A minibinder for a Brevundimonas Mur ligase domain, edit by edit

The target, a Mur ligase C-terminal domain-containing protein from Brevundimonas sp.: MFNLPALTRPATGRIIAMVSIPGDRREAEIRAMGEIAAEYFDHIVFRETPDNRGRPVGEVNRLLREGALGVGCDPARLDAFLQEEDAVDACLRAGRPGDLVVLTPTRVDEVWARIQAFRPSEAVDRPPEALLEPAHG

The starting design, a 71-residue minibinder: QFGLIKPREGNFIFLPVDEKGKFSFKVADIDLDLSKYKSEKEYLRELGKIAKKILKKFKKEYKKLLKKKKQ

Folding the sequences together gives this model.
Amino acid sequence: MFNLPALTRPATGRIIAMVSIPGDRREAEIRAMGEIAAEYFDHIVFRETPDNRGRPVGEVNRLLREGALGVGCDPARLDAFLQEEDAVDACLRAGRPGDLVVLTPTRVDEVWARIQAFRPSEAVDRPPEALLEPAHG
Amino acid sequence: QFGLIKPREGNFIFLPVDEKGKFSFKVADIDLDLSKYKSEKEYLRELGKIAKKILKKFKKEYKKLLKKKKQ
């Protein structure tokens, strides 16, 4: 590790947010949600809801991502998961000292249990990623 | 009060990450009633503003904490 090339800039002070929207919203509204997420959050984890309300699986995430990219968001700032628990785990694992993680639970009991059980981890066998300022858009 | 009580569906949870990587640093007691907003977009904007405010407060307290430990 050391591994200190990963400190190209301090990672402290990021807002990491899990973002979703019901699948029955208009495409323009879904894209706009992605745009706003990119405006306010430094790292964004899109997720779908368990009930997509007739929207094809993955389409909400695609539209959210299109919205963010449409306003110039660096793709490196974006993640997407179909399952809420995977998105929650990604947010919790991405958090570093000084960051703020923002979650919106749909399956409240399950998400809350994951938060309470989360162990900041020497058990995560991954070196710190270089959190480079986006060099290209 | 966030992080201390189980949220309702649709509410946001704000989890400051402390120096050990844990979610134990208390920042603010925020009650968001998001049913008052006309759209998901307006709601997320307000959430973003609140998150930035929480982060600013957290940075201030975290900086004080690190300073204390060095002494």

The site ran along the edge of the target's sheet. The binder's first strand paired with target Gly98 to Leu103, while its helix lay across target Ile15 and Leu100 and alongside the target helix bearing Met33, Ile36 and Tyr40. All structures and effects described here came from computation, not experiment.

Every edit was made in the binder and compared with the best design so far, called the reference, which at first was the starting design.

1. Carrying arginine in place of Leu55, the binder was predicted to bind about as well as the reference. This helix leucine had rested against target Gly13, Ile15 and Leu100. Arginine kept Ile15, hydrogen-bonded to the Gly13 backbone and formed a salt bridge with target Asp42, but gave up Leu100. Polar gains apparently offset the lost hydrophobic contact, and leucine stayed.

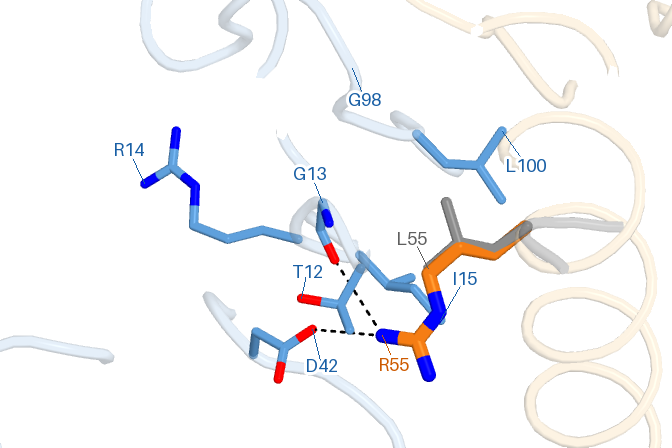
Arginine (orange) in place of binder Leu55 (gray), with target residues including Gly13, Ile15, Asp42 and Leu100 in blue. Here and below, any dashes link polar atoms that lie close in one sampled model; a bond that most other predictions lack is treated as absent in the text.

2. The mutant with aspartate in place of Lys52 showed diminished binding in the model. From the helix, lysine had reached target Ile15 and Tyr40. Aspartate lost both and paired with target Arg9 instead. An exposed salt bridge was probably poor compensation for a long side chain lying against nonpolar surface, and the edit was dropped.

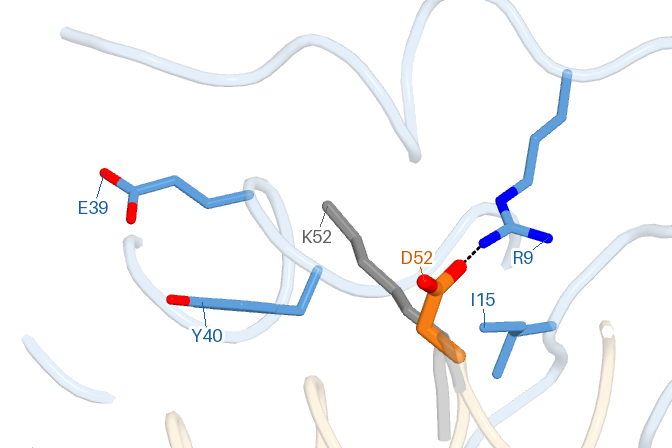
Aspartate in place of binder Lys52, with target Arg9, Ile15, Glu39 and Tyr40.

3. The binder was changed by glutamine in place of Lys59, and the predicted result was stronger binding. Lysine, farther along the helix, had simply leaned on target Gly13. Glutamine hydrogen-bonded to the backbone of target Gly98, in the stretch that also held the binder's first strand. Its amide seemed to have the right reach for that backbone. This design became the reference.

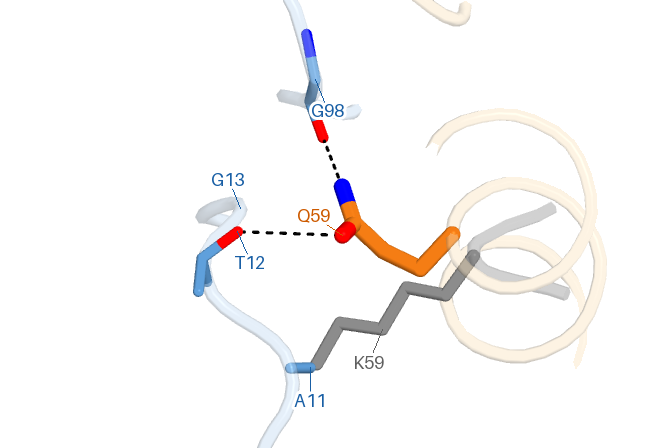
Glutamine in place of binder Lys59, with target Thr12, Gly13 and Gly98.

4. The computed affinity with arginine in place of Lys67 roughly equalled that of the reference. Neither residue made lasting contact with the target from this spot near the helix's end, so exchanging one positive charge for another had little to act on. Lysine was retained.

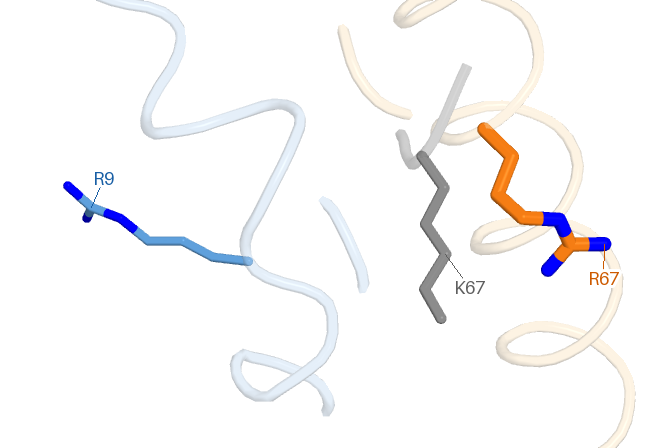
Arginine in place of binder Lys67, with target Arg9.

5. Carrying valine in place of Leu15 and alanine in place of Val17, the binder was predicted to be far weaker than the reference. Both sat on the first strand. Leu15 had shared backbone hydrogen bonds with target Val101 and touched Ile115, while Val17 had nestled against target Gly95, Arg96 and Pro97 and paired with Gly98 and Asp99. The new valine only grazed the target, alanine held nothing consistently, and binder Pro7, Phe12 and Pro16 lost contacts too. Smaller side chains likely loosened the whole strand, though their separate effects were unknown. Both edits were discarded.

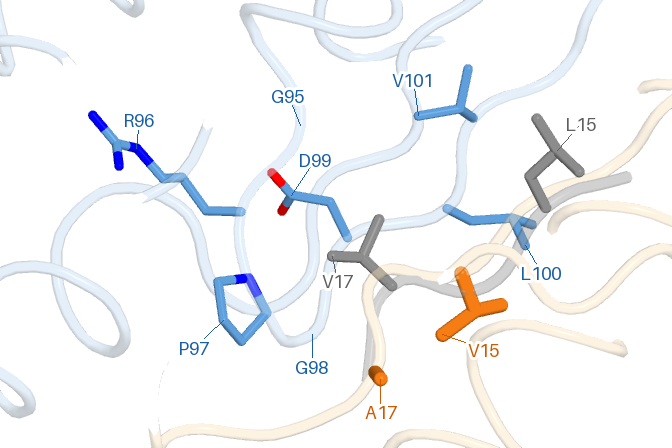
Valine in place of binder Leu15 and alanine in place of Val17, with target Gly95 through Val101.

6. For the mutant with tyrosine in place of Phe14 and asparagine in place of Gln59, modelled binding was diminished. On the strand, tyrosine met target Leu100 and Val102 just as phenylalanine had. Asparagine, one carbon shorter than glutamine, lost the hydrogen bond to target Gly98. That loss was the more visible explanation, although tyrosine's hydroxyl might also have been costly among hydrophobic neighbours. Neither edit was kept.

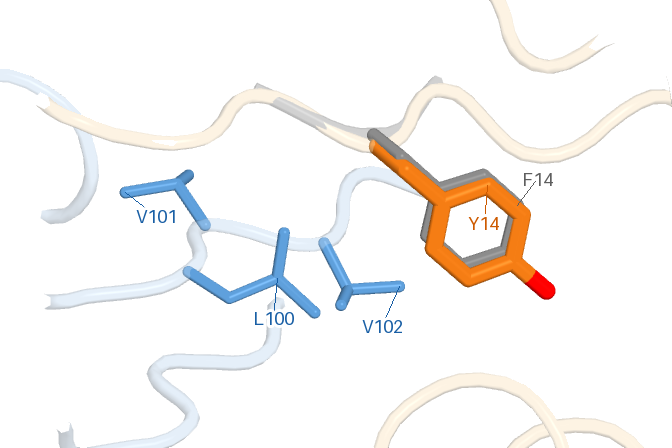
Tyrosine in place of binder Phe14, with target Leu100, Val101 and Val102.

7. The binder was changed by valine in place of Ala51 and serine in place of Tyr62, and a large impairment of binding was predicted. Alanine had sat against target Ile15, and tyrosine against target Pro97 and Gly98. Neither replacement held on to the target. Binder Leu47, Phe58 and Gln59 also lost contacts along the helix, although Phe23 gained target Val101. Crowding at 51, removal of the ring at 62, or both may have unseated the helix. The reference stood.

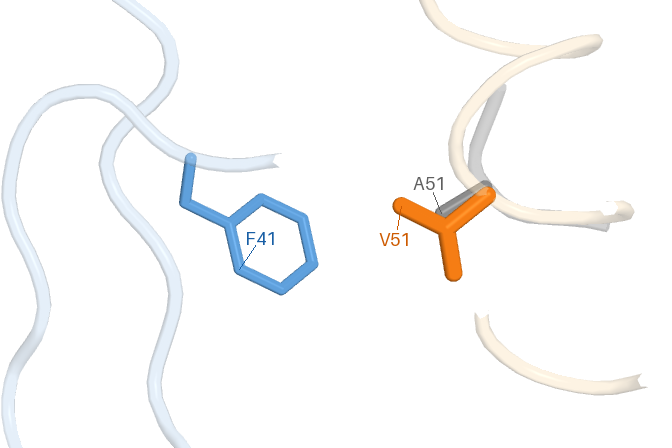
Valine in place of binder Ala51, with target Phe41 and the old binder laid onto the new pose.

8. The predicted affinity with phenylalanine in place of Ile13 and aspartate in place of Val17 trailed far behind that of the reference. Ile13 had paired with the backbone of target Leu103 and fitted against Pro105, Trp112 and Ile115. Now the pose shifted: binder Phe12 took over that pairing, and the new phenylalanine displaced binder Phe14 from target Leu100 and Val102. Aspartate merely brushed target Pro97. The strand appeared to have slipped out of register, perhaps because a charge suited valine's snug site poorly, but neither edit was tested alone. Both were dropped.

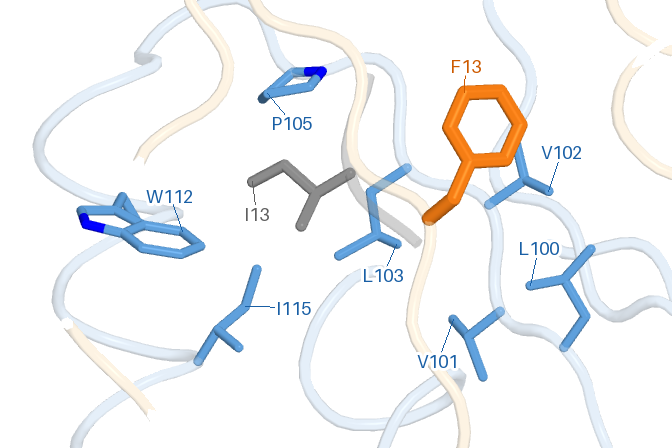
Phenylalanine in place of binder Ile13, with target Leu100 through Leu103, Pro105, Trp112 and Ile115.

9. Carrying phenylalanine in place of Pro7, the binder was expected to bind much like the reference. This loop proline had touched target Val108 and Trp112, whereas phenylalanine found no stable partner. The loop contact seemed dispensable, but with nothing gained, proline remained.

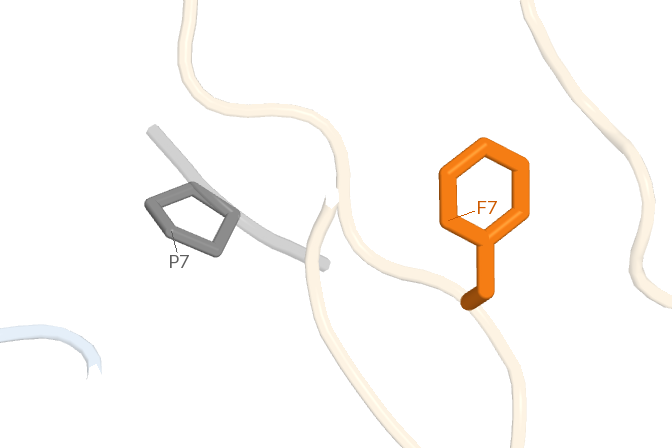
Phenylalanine in place of binder Pro7, with the old binder laid onto the new pose and no target residue near enough to draw.

10. The mutant with glutamate in place of Lys67 preserved its predicted binding. Like lysine and arginine, glutamate stayed clear of the target, so even a charge reversal at this end of the helix seemed to matter little. The reference was unchanged.

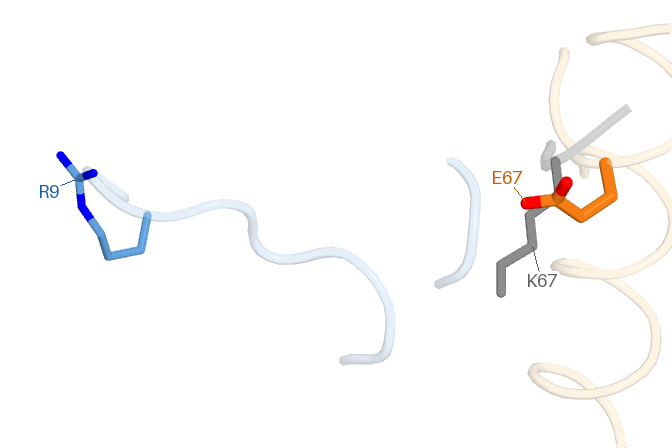
Glutamate in place of binder Lys67, with target Arg9.

11. The binder was changed by alanine in place of Leu55, with no net effect on computed binding. Alanine still reached target Ile15 and Leu100, though not Gly13. Elsewhere, binder Leu15 gained target Leu103, while binder Pro7 and Phe12 lost contacts. Together with the arginine result, this suggested that position 55 tolerated very different sizes. Leucine again stayed.

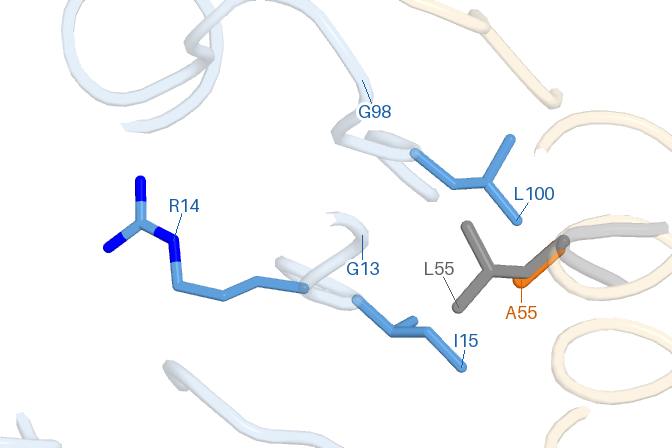
Alanine in place of binder Leu55, with target Gly13, Ile15 and Leu100.

12. The modelled affinity with glutamine in place of Asn11 was about equal to that of the reference. In the loop before the first strand, asparagine had skimmed target Leu103, Thr104 and Pro105, and glutamine skimmed only Pro105. Lengthening the amide side chain created no firm interaction, and the edit was not adopted.

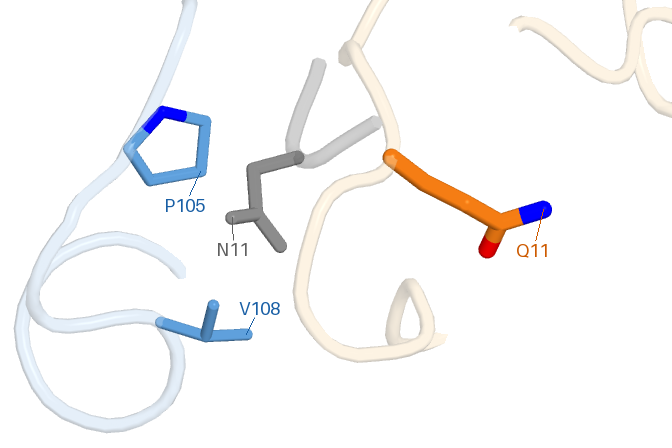
Glutamine in place of binder Asn11, with target Pro105 and Val108.

13. Carrying tryptophan in place of Ile13 and isoleucine in place of Lys41, the binder was predicted to be little different from the reference. Tryptophan kept isoleucine's strand pairing and hydrophobic partners and added target Val108 and Val111, so a large ring could fit here. On the helix, position 41 traded target Ile36 for Glu29 and Ala32. Binder Leu15 and Phe23 gained contacts, but binder Glu40 came near the like-charged target Glu29. Repulsion may have cancelled the extra packing. Neither edit was carried forward.

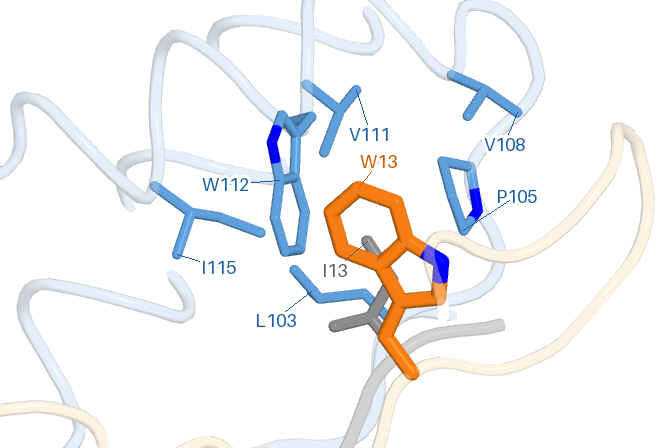
Tryptophan in place of binder Ile13, with target Pro105, Val108, Val111, Trp112 and Ile115.

14. For the mutant with methionine in place of Pro7 and lysine in place of Ala51, predicted binding was greatly diminished. The complex could not be modelled reliably, leaving the new contacts unknown. Since loop position 7 had tolerated phenylalanine, suspicion fell on lysine, which put a long, charged chain where alanine's methyl had met target Ile15. That remained an inference, and both edits were rejected.

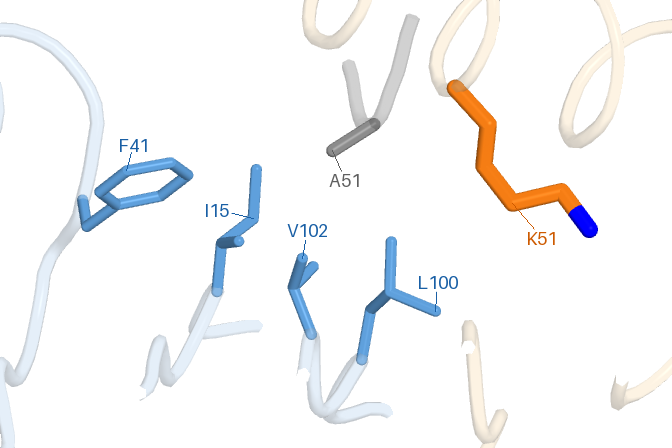
Lysine in place of binder Ala51, with target Ile15, Phe41, Leu100 and Val102.

15. The binder was changed by histidine in place of Leu47 and histidine in place of Gln59, and the prediction was a severe impairment of binding. Again, no trustworthy arrangement of the complex emerged. These helix positions had supplied hydrophobic contact with target Val102 and the hydrogen bond to target Gly98. A polar, rigid ring might have suited neither job, but the effects could not be separated. The reference stood.

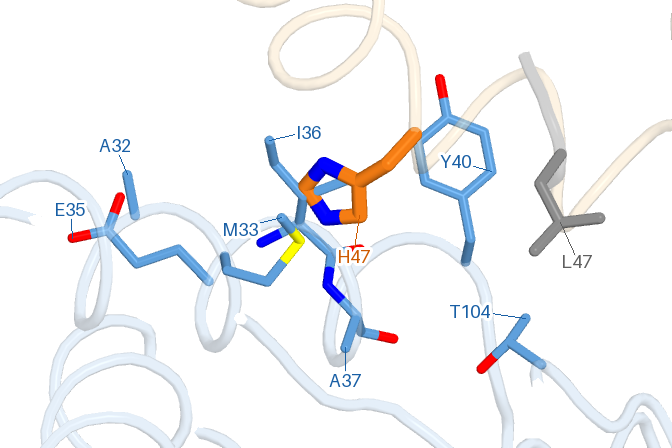
Histidine in place of binder Leu47, with target Met33, Ile36, Ala37 and Tyr40 and the variant laid onto the earlier design's pose.

16. The predicted affinity with tyrosine in place of Phe12 and leucine in place of Lys41 exceeded that of the reference. Phenylalanine had rested on target Thr104 from the loop, while tyrosine made only glancing contact nearby. Leucine kept lysine's contact with target Ile36 and added Glu29, Ala32 and Met33. Binder Glu40 gained target Pro22, and binder Lys52 lost target Ile15. Leucine's broader fit against the target helix, including residues that isoleucine had missed, was the likelier cause, though it was never tested alone. Both edits were kept.

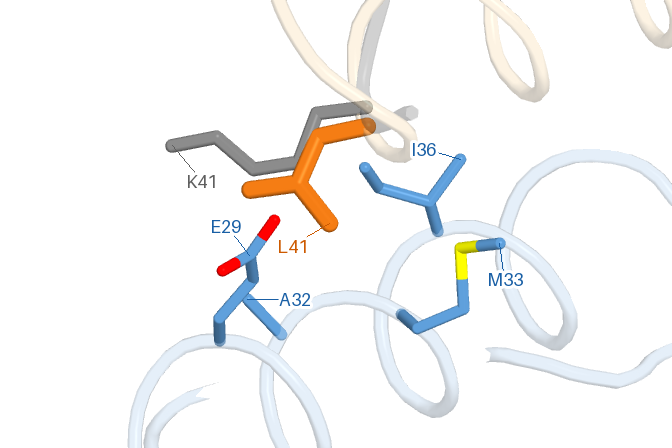
Leucine in place of binder Lys41, with target Glu29, Ala32, Met33 and Ile36.

The best design overall carried Tyr12, Leu41 and Gln59. Its interface was modelled with confidence, and it was predicted to bind far better than the starting design.

Its sequence: QFGLIKPREGNYIFLPVDEKGKFSFKVADIDLDLSKYKSELEYLRELGKIAKKILKKFQKEYKKLLKKKKQ

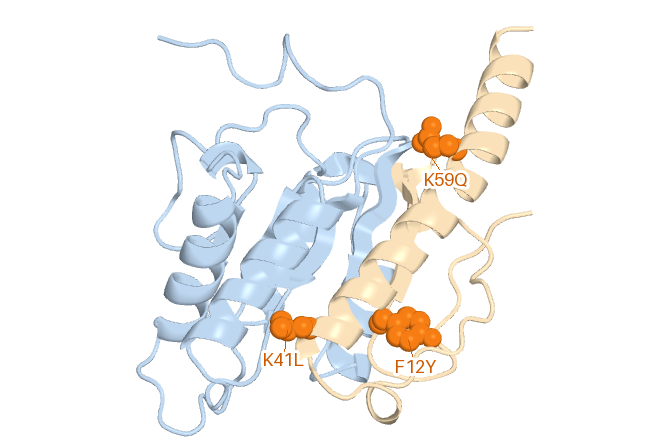
The final complex, with the target pale blue, the binder pale orange and side chains that differed from the start as orange spheres.

For this target, the predictions favored a strand paired in register with target Gly98 to Leu103, with hydrophobic side chains at binder positions 13, 15 and 17. On the binder's helix, they favored glutamine at 59 to reach the target Gly98 backbone, lysine over aspartate at 52 beside target Tyr40, and probably leucine at 41 against the target helix. Evidence from paired edits also supported keeping binder Leu47, a small Ala51 and an aromatic Tyr62. Binder Leu44, surrounded by hydrophobic target residues, and the salt bridges from binder Lys6 and Glu40 to target Asp109 and Arg25 were present in both the first and final designs but went untested.

Binder positions 7, 11, 55 and 67 tolerated the single edits tried. The changes to avoid, judging mostly from paired edits, were smaller side chains at 15 and 17, charge at 17, bulk at 51, a polar ring at 47, loss of the ring at 62, and asparagine or histidine at 59.